# A minibinder on the loops of a Striga S-protein homolog

The binder covered a largely hydrophobic surface, made mostly of loops, on an S-protein homolog from Striga. It was a minibinder of 89 residues that faced this target with its third and fourth helices. All structures and binding effects described here are model predictions, not experimental findings.

Target sequence: MLRATNILYLTSFFLLFSSLFYRGESCFFTTKVIVNFVNYLPQNDSKPLYVYCASKDDNLGNHTLAAYGDSWGFNFCPIPFTTLFYCDLNWGELFMSLHAYDAKWIYNPCDIYAQKIECTWNVVDAGANLPGGEYHPWEAYQ

Starting binder: NILEEFEERFSDENLDRFAEERFAELGPGEINHDSLAAILEEFQARMMAFYLENIGSLSPEEAAELRALAQRAFRKLHQKLVERLREAQ

The two are predicted to dock like this:
Amino acid sequence: MLRATNILYLTSFFLLFSSLFYRGESCFFTTKVIVNFVNYLPQNDSKPLYVYCASKDDNLGNHTLAAYGDSWGFNFCPIPFTTLFYCDLNWGELFMSLHAYDAKWIYNPCDIYAQKIECTWNVVDAGANLPGGEYHPWEAYQ
Amino acid sequence: NILEEFEERFSDENLDRFAEERFAELGPGEINHDSLAAILEEFQARMMAFYLENIGSLSPEEAAELRALAQRAFRKLHQKLVERLREAQ
């Protein structure tokens, strides 16, 4: 039988440890993933960039990036082989849908560091890309 | 000690053996995201069991080191599973 003091210590330590990881500082087993979108679009028409993201369990909503260099992002602890965040980008008459992070990628196109994985999408007039080579051109509604 | 026991139990050799034993249980077409997720979940459960069994005997510094070792072992196994998935494509 575990002593009550030992049980309380274990639960208190685990809860404190878990709460630090829930704040996005680190994940217990996996490497934290950070997804960013950066607006590098030409500002000729004052058209904002709209970014909408969601996963199966989370709706992150719509975010407006109005100025050159504006950014928005989020972080999470991925479930290997499972986690997917999809995003819809809208810029004037143009749109795209992309997998902003996909745990099923055979080759991870994001920047991989010891303590984090960074998936920073550069949004330009030609489309959106990760520095590691994943690229999505704009589409137009027909 | 507990840290040395972890490093021995979850050595690169033992990670390879753990993965190969599970691969042997799968048919050629059964290596996919779902089966590999299940393998990694089993491994995670074993590491968590070890952690919970021993956490009460560790100083804060030892607990932090054990967590770092566990995260490194998990990352190594995850990478091995990804490599096997690439070969199955």

At one end of the interface, binder Gln44, Met47, Met48, Tyr51 and Arg67 gathered around the target's Phe28 and Phe29. Binder Leu40, Phe74 and His78 met target Pro80, and several side chains surrounded target Phe81. At the other end, binder Arg86 reached target Ile106 and Tyr107. Each trial altered the baseline, the best design up to that point.

## Around the target's Phe28 and Phe29

The first trial, Arg67→Gln + Phe74→Lys, was predicted to bind far worse. Both positions lay on helix 4, where Arg67 had rested against target Phe28, and Phe74 had spanned target Phe29, Thr30 and Pro80. The variant could not be placed reliably. A charge in this hydrophobic setting may have been costly, although both replacements were made at once.

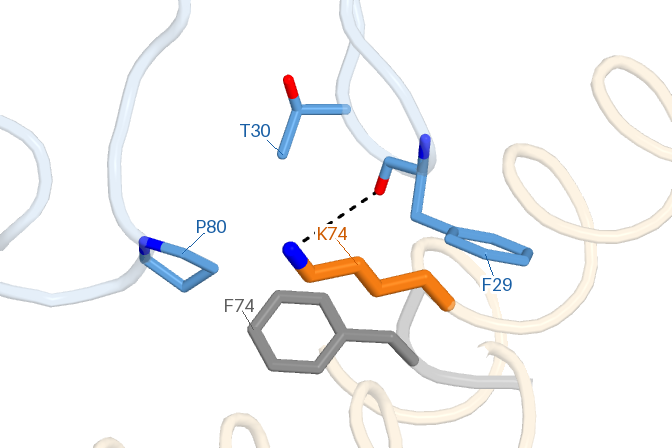
Phe74→Lys near target Phe29, Thr30 and Pro80, with the old side chain gray, the new one orange and target residues blue. These views use one predicted model apiece and draw its polar contacts as dashes; the text follows the consensus of the predictions, so the two can differ.

Gln44→Glu + Arg67→Gln was predicted to bind better and became the baseline. Glu44, on helix 3, kept its predecessor's contact with target Phe29. Gln67 still lay against target Phe28 and added a hydrogen bond to its backbone, which suits an amide and may have contributed. Its presence here pointed to Lys74 as the likelier cause of the earlier loss.

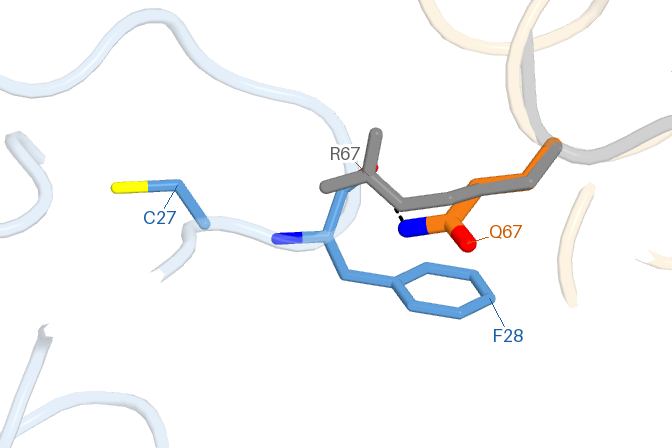
Arg67→Gln beside target Cys27 and Phe28, with the old binder laid onto the new pose.

## Along the binder's helices 3 and 4

With Ile55→Met + Leu81→Phe, predicted binding hardly changed, so neither was kept. Ile55 had only grazed target Tyr9, whereas methionine reached target Leu16. The binder's new Phe81 met the target's Phe81, as leucine had, and binder Leu85 joined it. The added hydrophobic contact brought no evident gain.

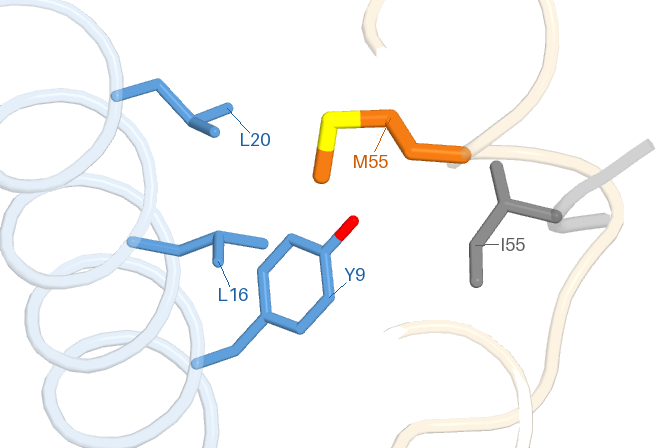
Ile55→Met near target Tyr9, Leu16 and Leu20.

Ala37→Arg + Met48→Trp also left predicted binding about the same. Arg37 stayed against target Phe81 and added a hydrogen bond to target Thr82. Trp48 kept target Phe28 and Phe29 while exchanging Phe17 for Phe13. Both sites apparently had room for larger residues.

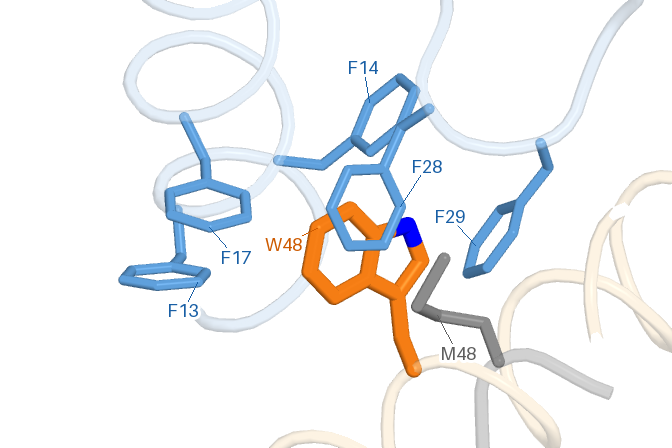
Met48→Trp among target Phe13, Phe14, Phe17, Phe28 and Phe29.

Far worse binding was predicted for Leu40→Gly + Glu44→Asn. Glycine gave up leucine's contact with target Pro80. Asn44 still touched target Phe29, but binder Phe74 no longer did. Both replacements shortened side chains and favor helices less, so either could have loosened helix 3.

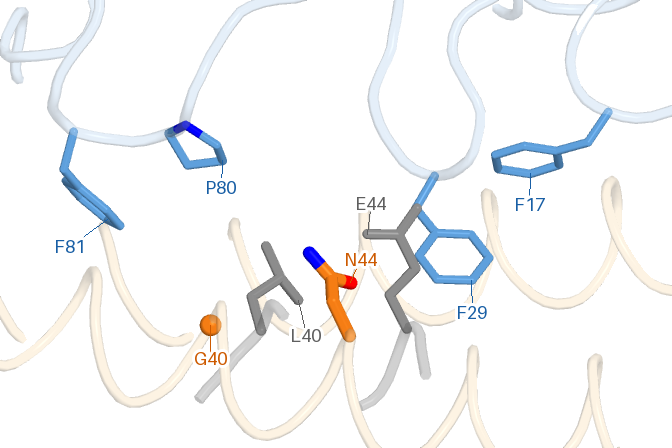
Leu40→Gly + Glu44→Asn near target Phe17, Phe29, Pro80 and Phe81.

Gln67→Lys + His78→Leu was predicted to bind worse. Leu78 preserved histidine's contacts with target Pro80 and Phe81, but Lys67 lost the hydrogen bond to the target's Phe28 backbone. Binder Met48, Ala70 and Gln71 also lost contacts along target Cys27 to Phe29, suggesting a poorer fit to that loop.

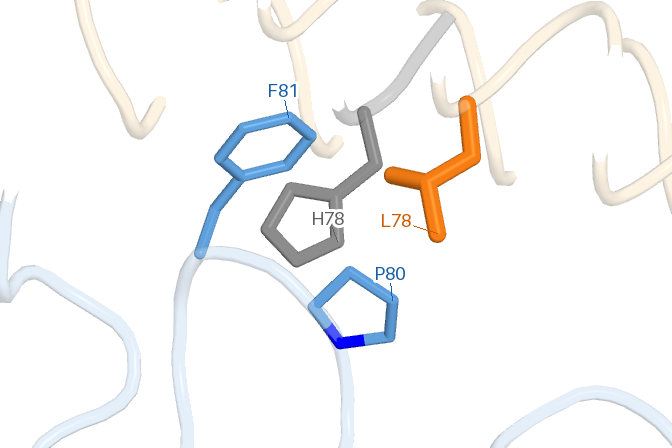
His78→Leu against target Pro80 and Phe81.

## Near the target's Pro80, Phe81 and Ile106

The prediction for His33→Phe + Phe74→His was better binding, and this design became the baseline. Phe33, on helix 3, kept the contacts with target Phe81 and Lys104 but could not form histidine's hydrogen bond to the Lys104 backbone. His74 retained only target Phe29. Elsewhere, binder Arg75 gained a hydrogen bond to target Thr31, and binder Val82 reached target Ile106. Since both replaced positions lost interactions, any benefit may have come through a small shift in fit.

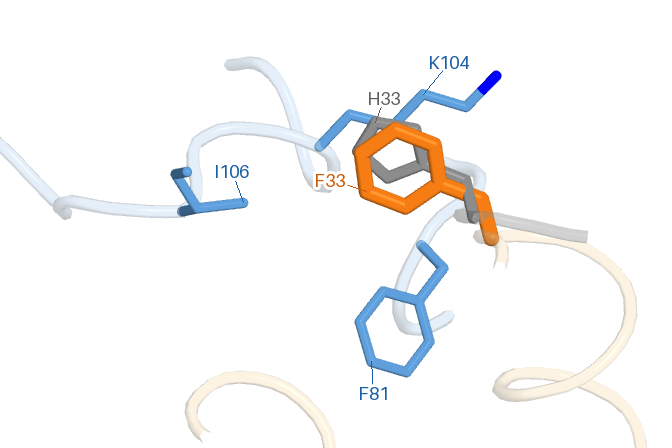
His33→Phe beside target Phe81, Lys104 and Ile106.

Ala19→Val + Leu85→Tyr made little difference to predicted binding. Position 19, on helix 2, had no lasting target contact with either residue. Tyr85 lay on target Ile106 as leucine had, while binder Arg75 and Arg86 lost their hydrogen bonds to target Thr31 and the Ile106 backbone, respectively. Those bonds therefore seemed dispensable.

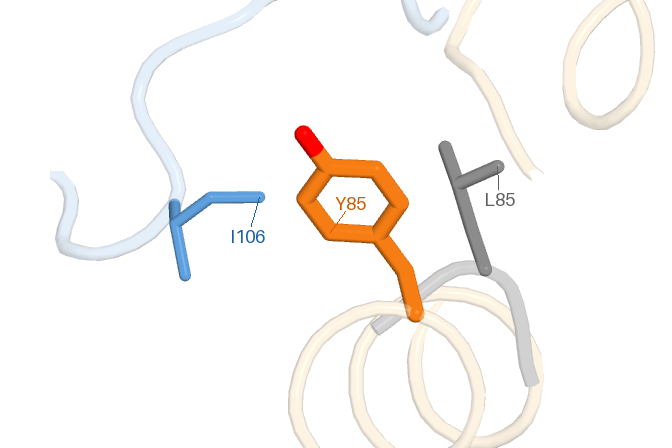
Leu85→Tyr against target Ile106.

Glu8→Arg + His78→Tyr was predicted to bind about as well as the baseline. The charge reversal on helix 1 lay outside the interface. The larger ring of Tyr78 covered target Pro80 as well as Phe81, while binder Val82 left target Ile106, perhaps an even trade.

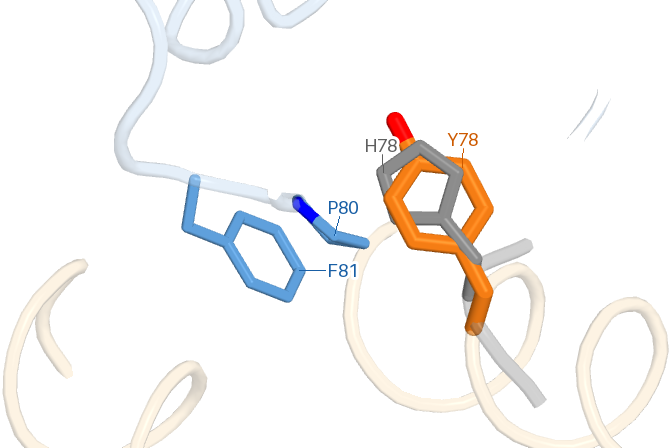
Leu-free ring positions aside, His78→Tyr is shown against target Pro80 and Phe81.

Leu40→Arg + Arg75→Tyr was predicted to bind far worse. Arg40 still touched target Pro80, but brought a charge to a nonpolar site. Tyr75 lost arginine's hydrogen bonds to target Thr31 and the Ala114 backbone and found no lasting contact. Either replacement could have been responsible.

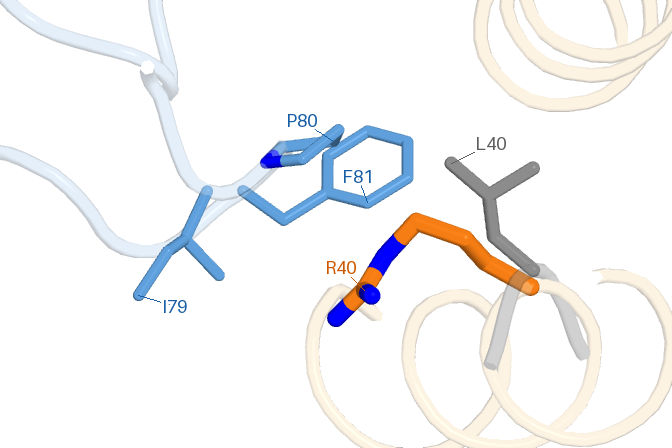
Leu40→Arg near target Ile79, Pro80 and Phe81.

## The target's Phe13 and the loop beside it

Predicted binding was far worse with Glu44→Phe + Leu52→Phe, both on helix 3. Phe44 added target Phe14 to its Phe29 contact, and position 52 moved from target Phe13 to Phe17. Binder His74 lost target Phe29. The new rings may have displaced existing packing, even though this surface was aromatic.

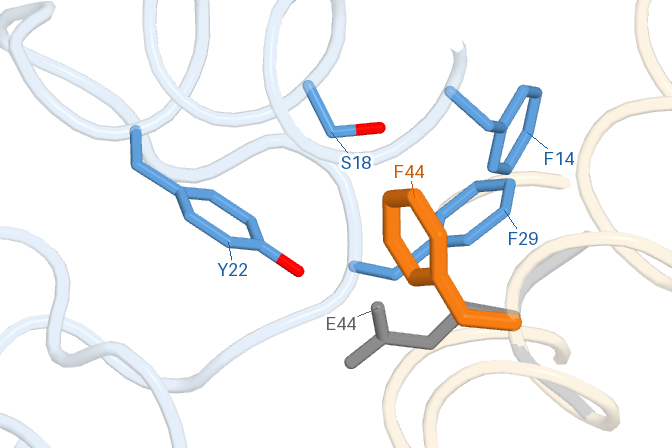
Glu44→Phe near target Phe14, Ser18, Tyr22 and Phe29, with the old binder laid onto the new pose.

Met47→Tyr + Ala70→Tyr was likewise predicted to bind far worse. Both original residues had touched target Phe29, from helices 3 and 4 respectively. Tyr70 stayed there, while Tyr47 moved to target Phe28. Binder Gln71 shifted its backbone hydrogen bond from target Phe28 to Thr30, consistent with crowding around the loop.

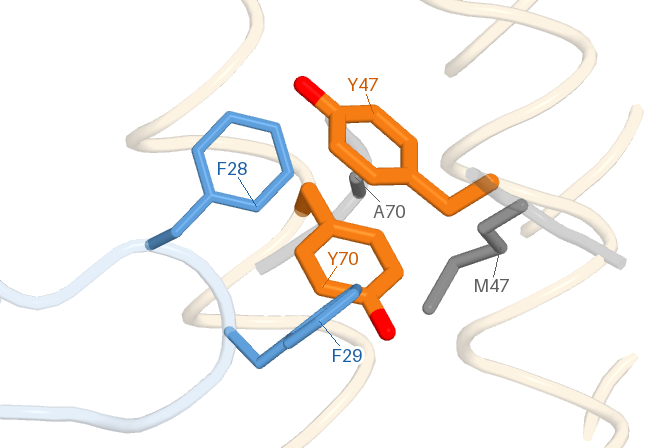
Met47→Tyr + Ala70→Tyr around target Phe28 and Phe29.

For Leu52→Asp + Gln71→Lys, the prediction was essentially unchanged. Asp52 let go of target Phe13. Lys71 kept a hydrogen bond to the target's Cys27 backbone, traded the one to Phe28 for one to Ser26, and lay along Phe28 and Phe29. Either the Phe13 contact mattered little or lysine compensated.

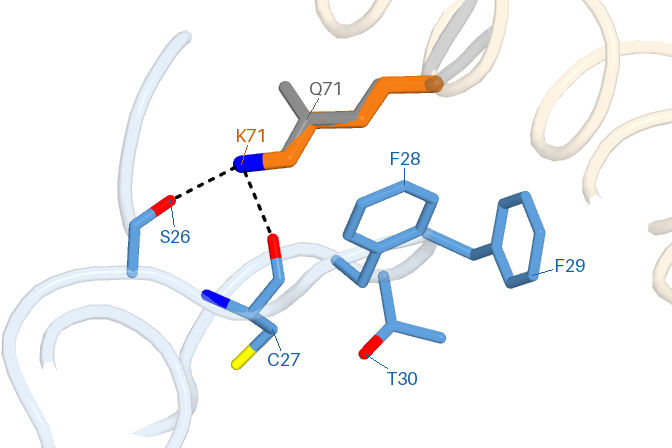
Gln71→Lys along target Ser26 to Thr30, with the old binder laid onto the new pose.

## Across the length of the interface

Phe33→His + Leu36→Asn was predicted to bind much like the baseline. His33 recovered its hydrogen bond to the target's Lys104 backbone, and Asn36 touched target Phe81 as leucine had. Phenylalanine at 33 thus appeared optional, hinting that His74 had mattered in the earlier gain, though Asn36 clouded the comparison.

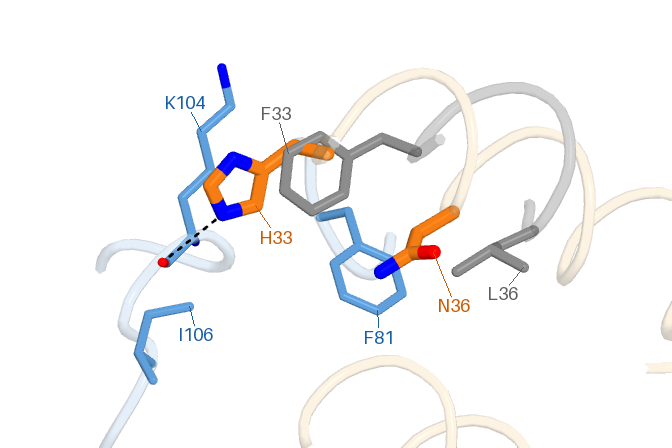
Phe33→His + Leu36→Asn near target Phe81, Lys104 and Ile106.

No appreciable change in binding was predicted for Met48→Ile + Arg86→Ile. Ile48 kept target Phe29 but exchanged Phe13 and Phe28 for Phe17. Ile86 still touched target Ile106, without arginine's backbone hydrogen bond or its reach to target Tyr107. Both sites seemed to accept shorter hydrophobic residues.

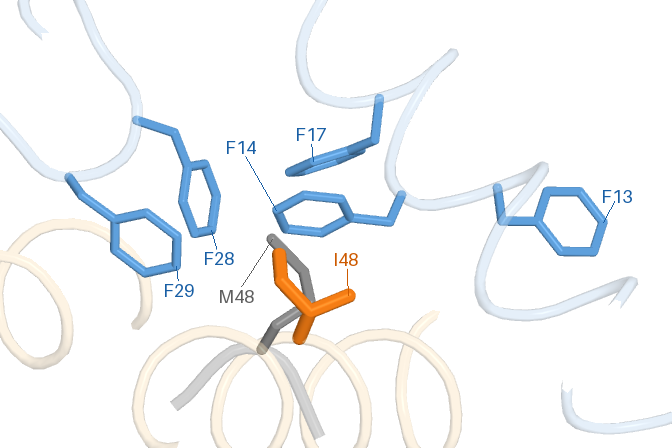
Met48→Ile among target Phe13, Phe14, Phe17, Phe28 and Phe29.

Met47→Leu + Tyr51→Ile left predicted binding level. Leu47 took over the contact with target Phe29, and Ile51 the one with target Phe28. Aliphatic side chains apparently covered these rings adequately.

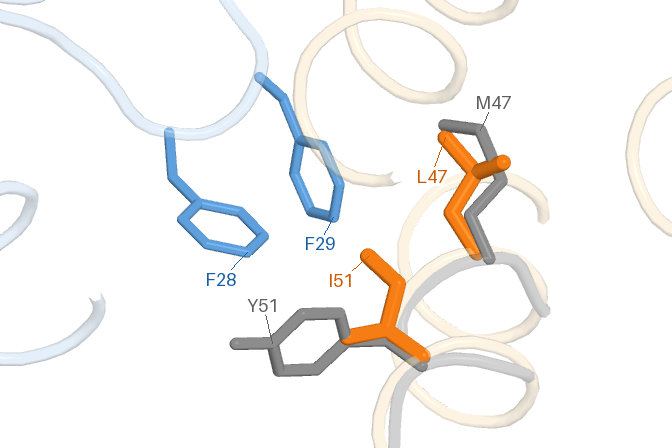
Met47→Leu + Tyr51→Ile beside target Phe28 and Phe29, with the old binder laid onto the new pose.

Ala37→Met + Leu40→Pro was predicted to bind far worse. The original residues had met target Phe81 and Pro80, respectively, and the variant had no dependable binding position. Proline, which interrupts a helix's backbone hydrogen bonds, was the likelier cause, as position 37 had already accommodated arginine.

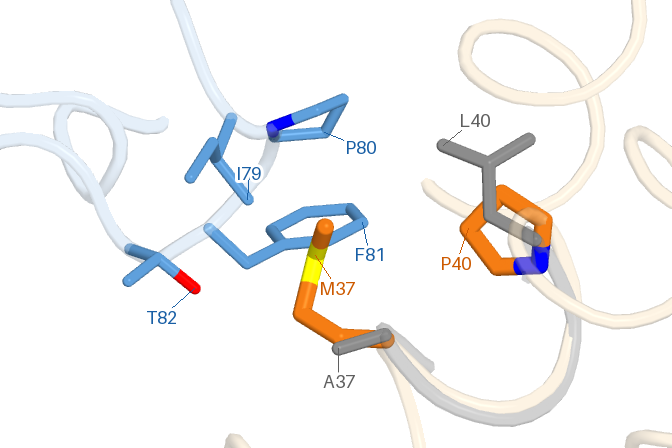
Ala37→Met + Leu40→Pro near target Ile79, Pro80, Phe81 and Thr82, with the variant laid onto the earlier design's pose.

Worse binding was predicted for Leu36→Ile + Leu52→Trp. Ile36 stayed on target Phe81, although binder Leu81 lost it, and Trp52 lost target Phe13. Asp52 had shed that same contact without a net penalty, so tryptophan's bulk or isoleucine's branching offered a more plausible explanation.

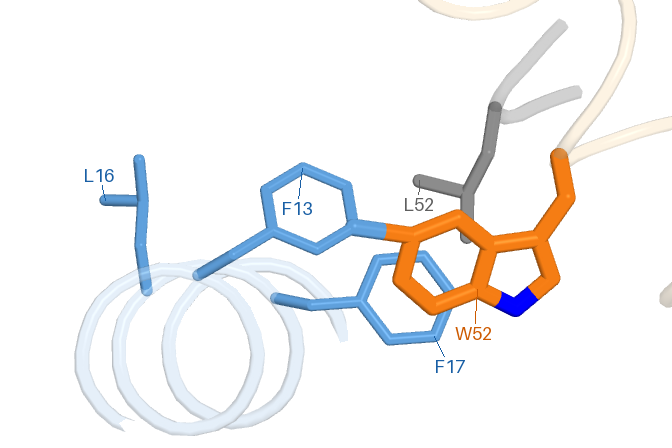
Leu52→Trp near target Phe13, Leu16 and Phe17.

Met47→Gly + Val82→Ile was predicted to bind about the same. Gly47 only brushed target Phe29, and Ile82 kept target Phe81 but lost Ile106. New contacts from binder Gln71 to target Phe28 and Thr30, and from binder His78 to target Pro80, may have compensated.

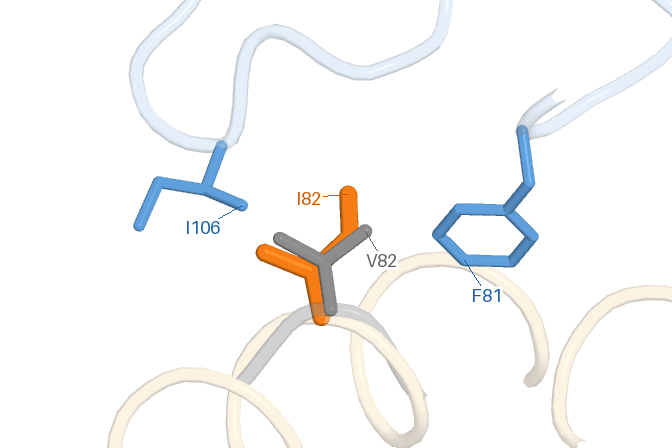
Val82→Ile near target Phe81 and Ile106.

## What this surface asks of a binder

The best design carried His33→Phe + Gln44→Glu + Arg67→Gln + Phe74→His. It was predicted to bind far better than the starting design, with a confidently modelled interface.

Final binder: NILEEFEERFSDENLDRFAEERFAELGPGEINFDSLAAILEEFEARMMAFYLENIGSLSPEEAAELQALAQRAHRKLHQKLVERLREAQ

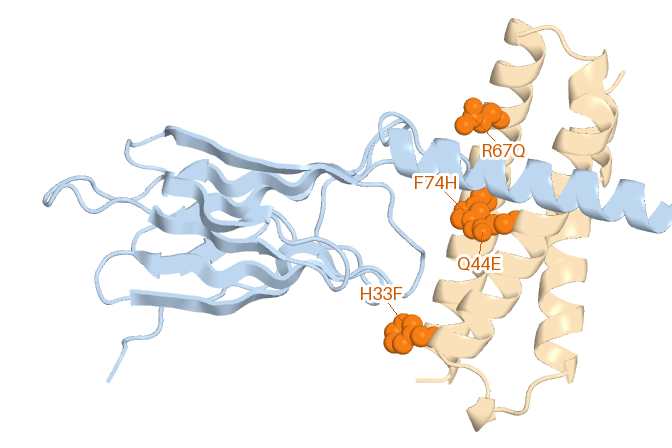
The whole final complex, with the target pale blue, the binder pale orange and the side chains that differ from the start as orange spheres.

The predictions favored covering two patches. At target Phe28 and Phe29, they favored Glu44 and His74 alongside hydrophobic packing from binder positions 47, 48, 51 and 70, with Gln67 and Gln71 hydrogen-bonding to the target's Cys27 and Phe28 backbone. At target Pro80 and Phe81, they favored Leu40, a ring at 33 and 78, and compact nonpolar neighbours. Every variant that replaced binder Leu40 fared far worse, although each carried a second replacement. Binder Arg75 was also worth keeping, while positions 48, 85 and 86 appeared accommodating.

The predictions argued against lysine at binder position 74, proline within helix 3, and pairs of new aromatic rings at 44 and 52 or at 47 and 70. They favored side chains that fitted around the target's exposed rings and left its loop backbone accessible to polar partners.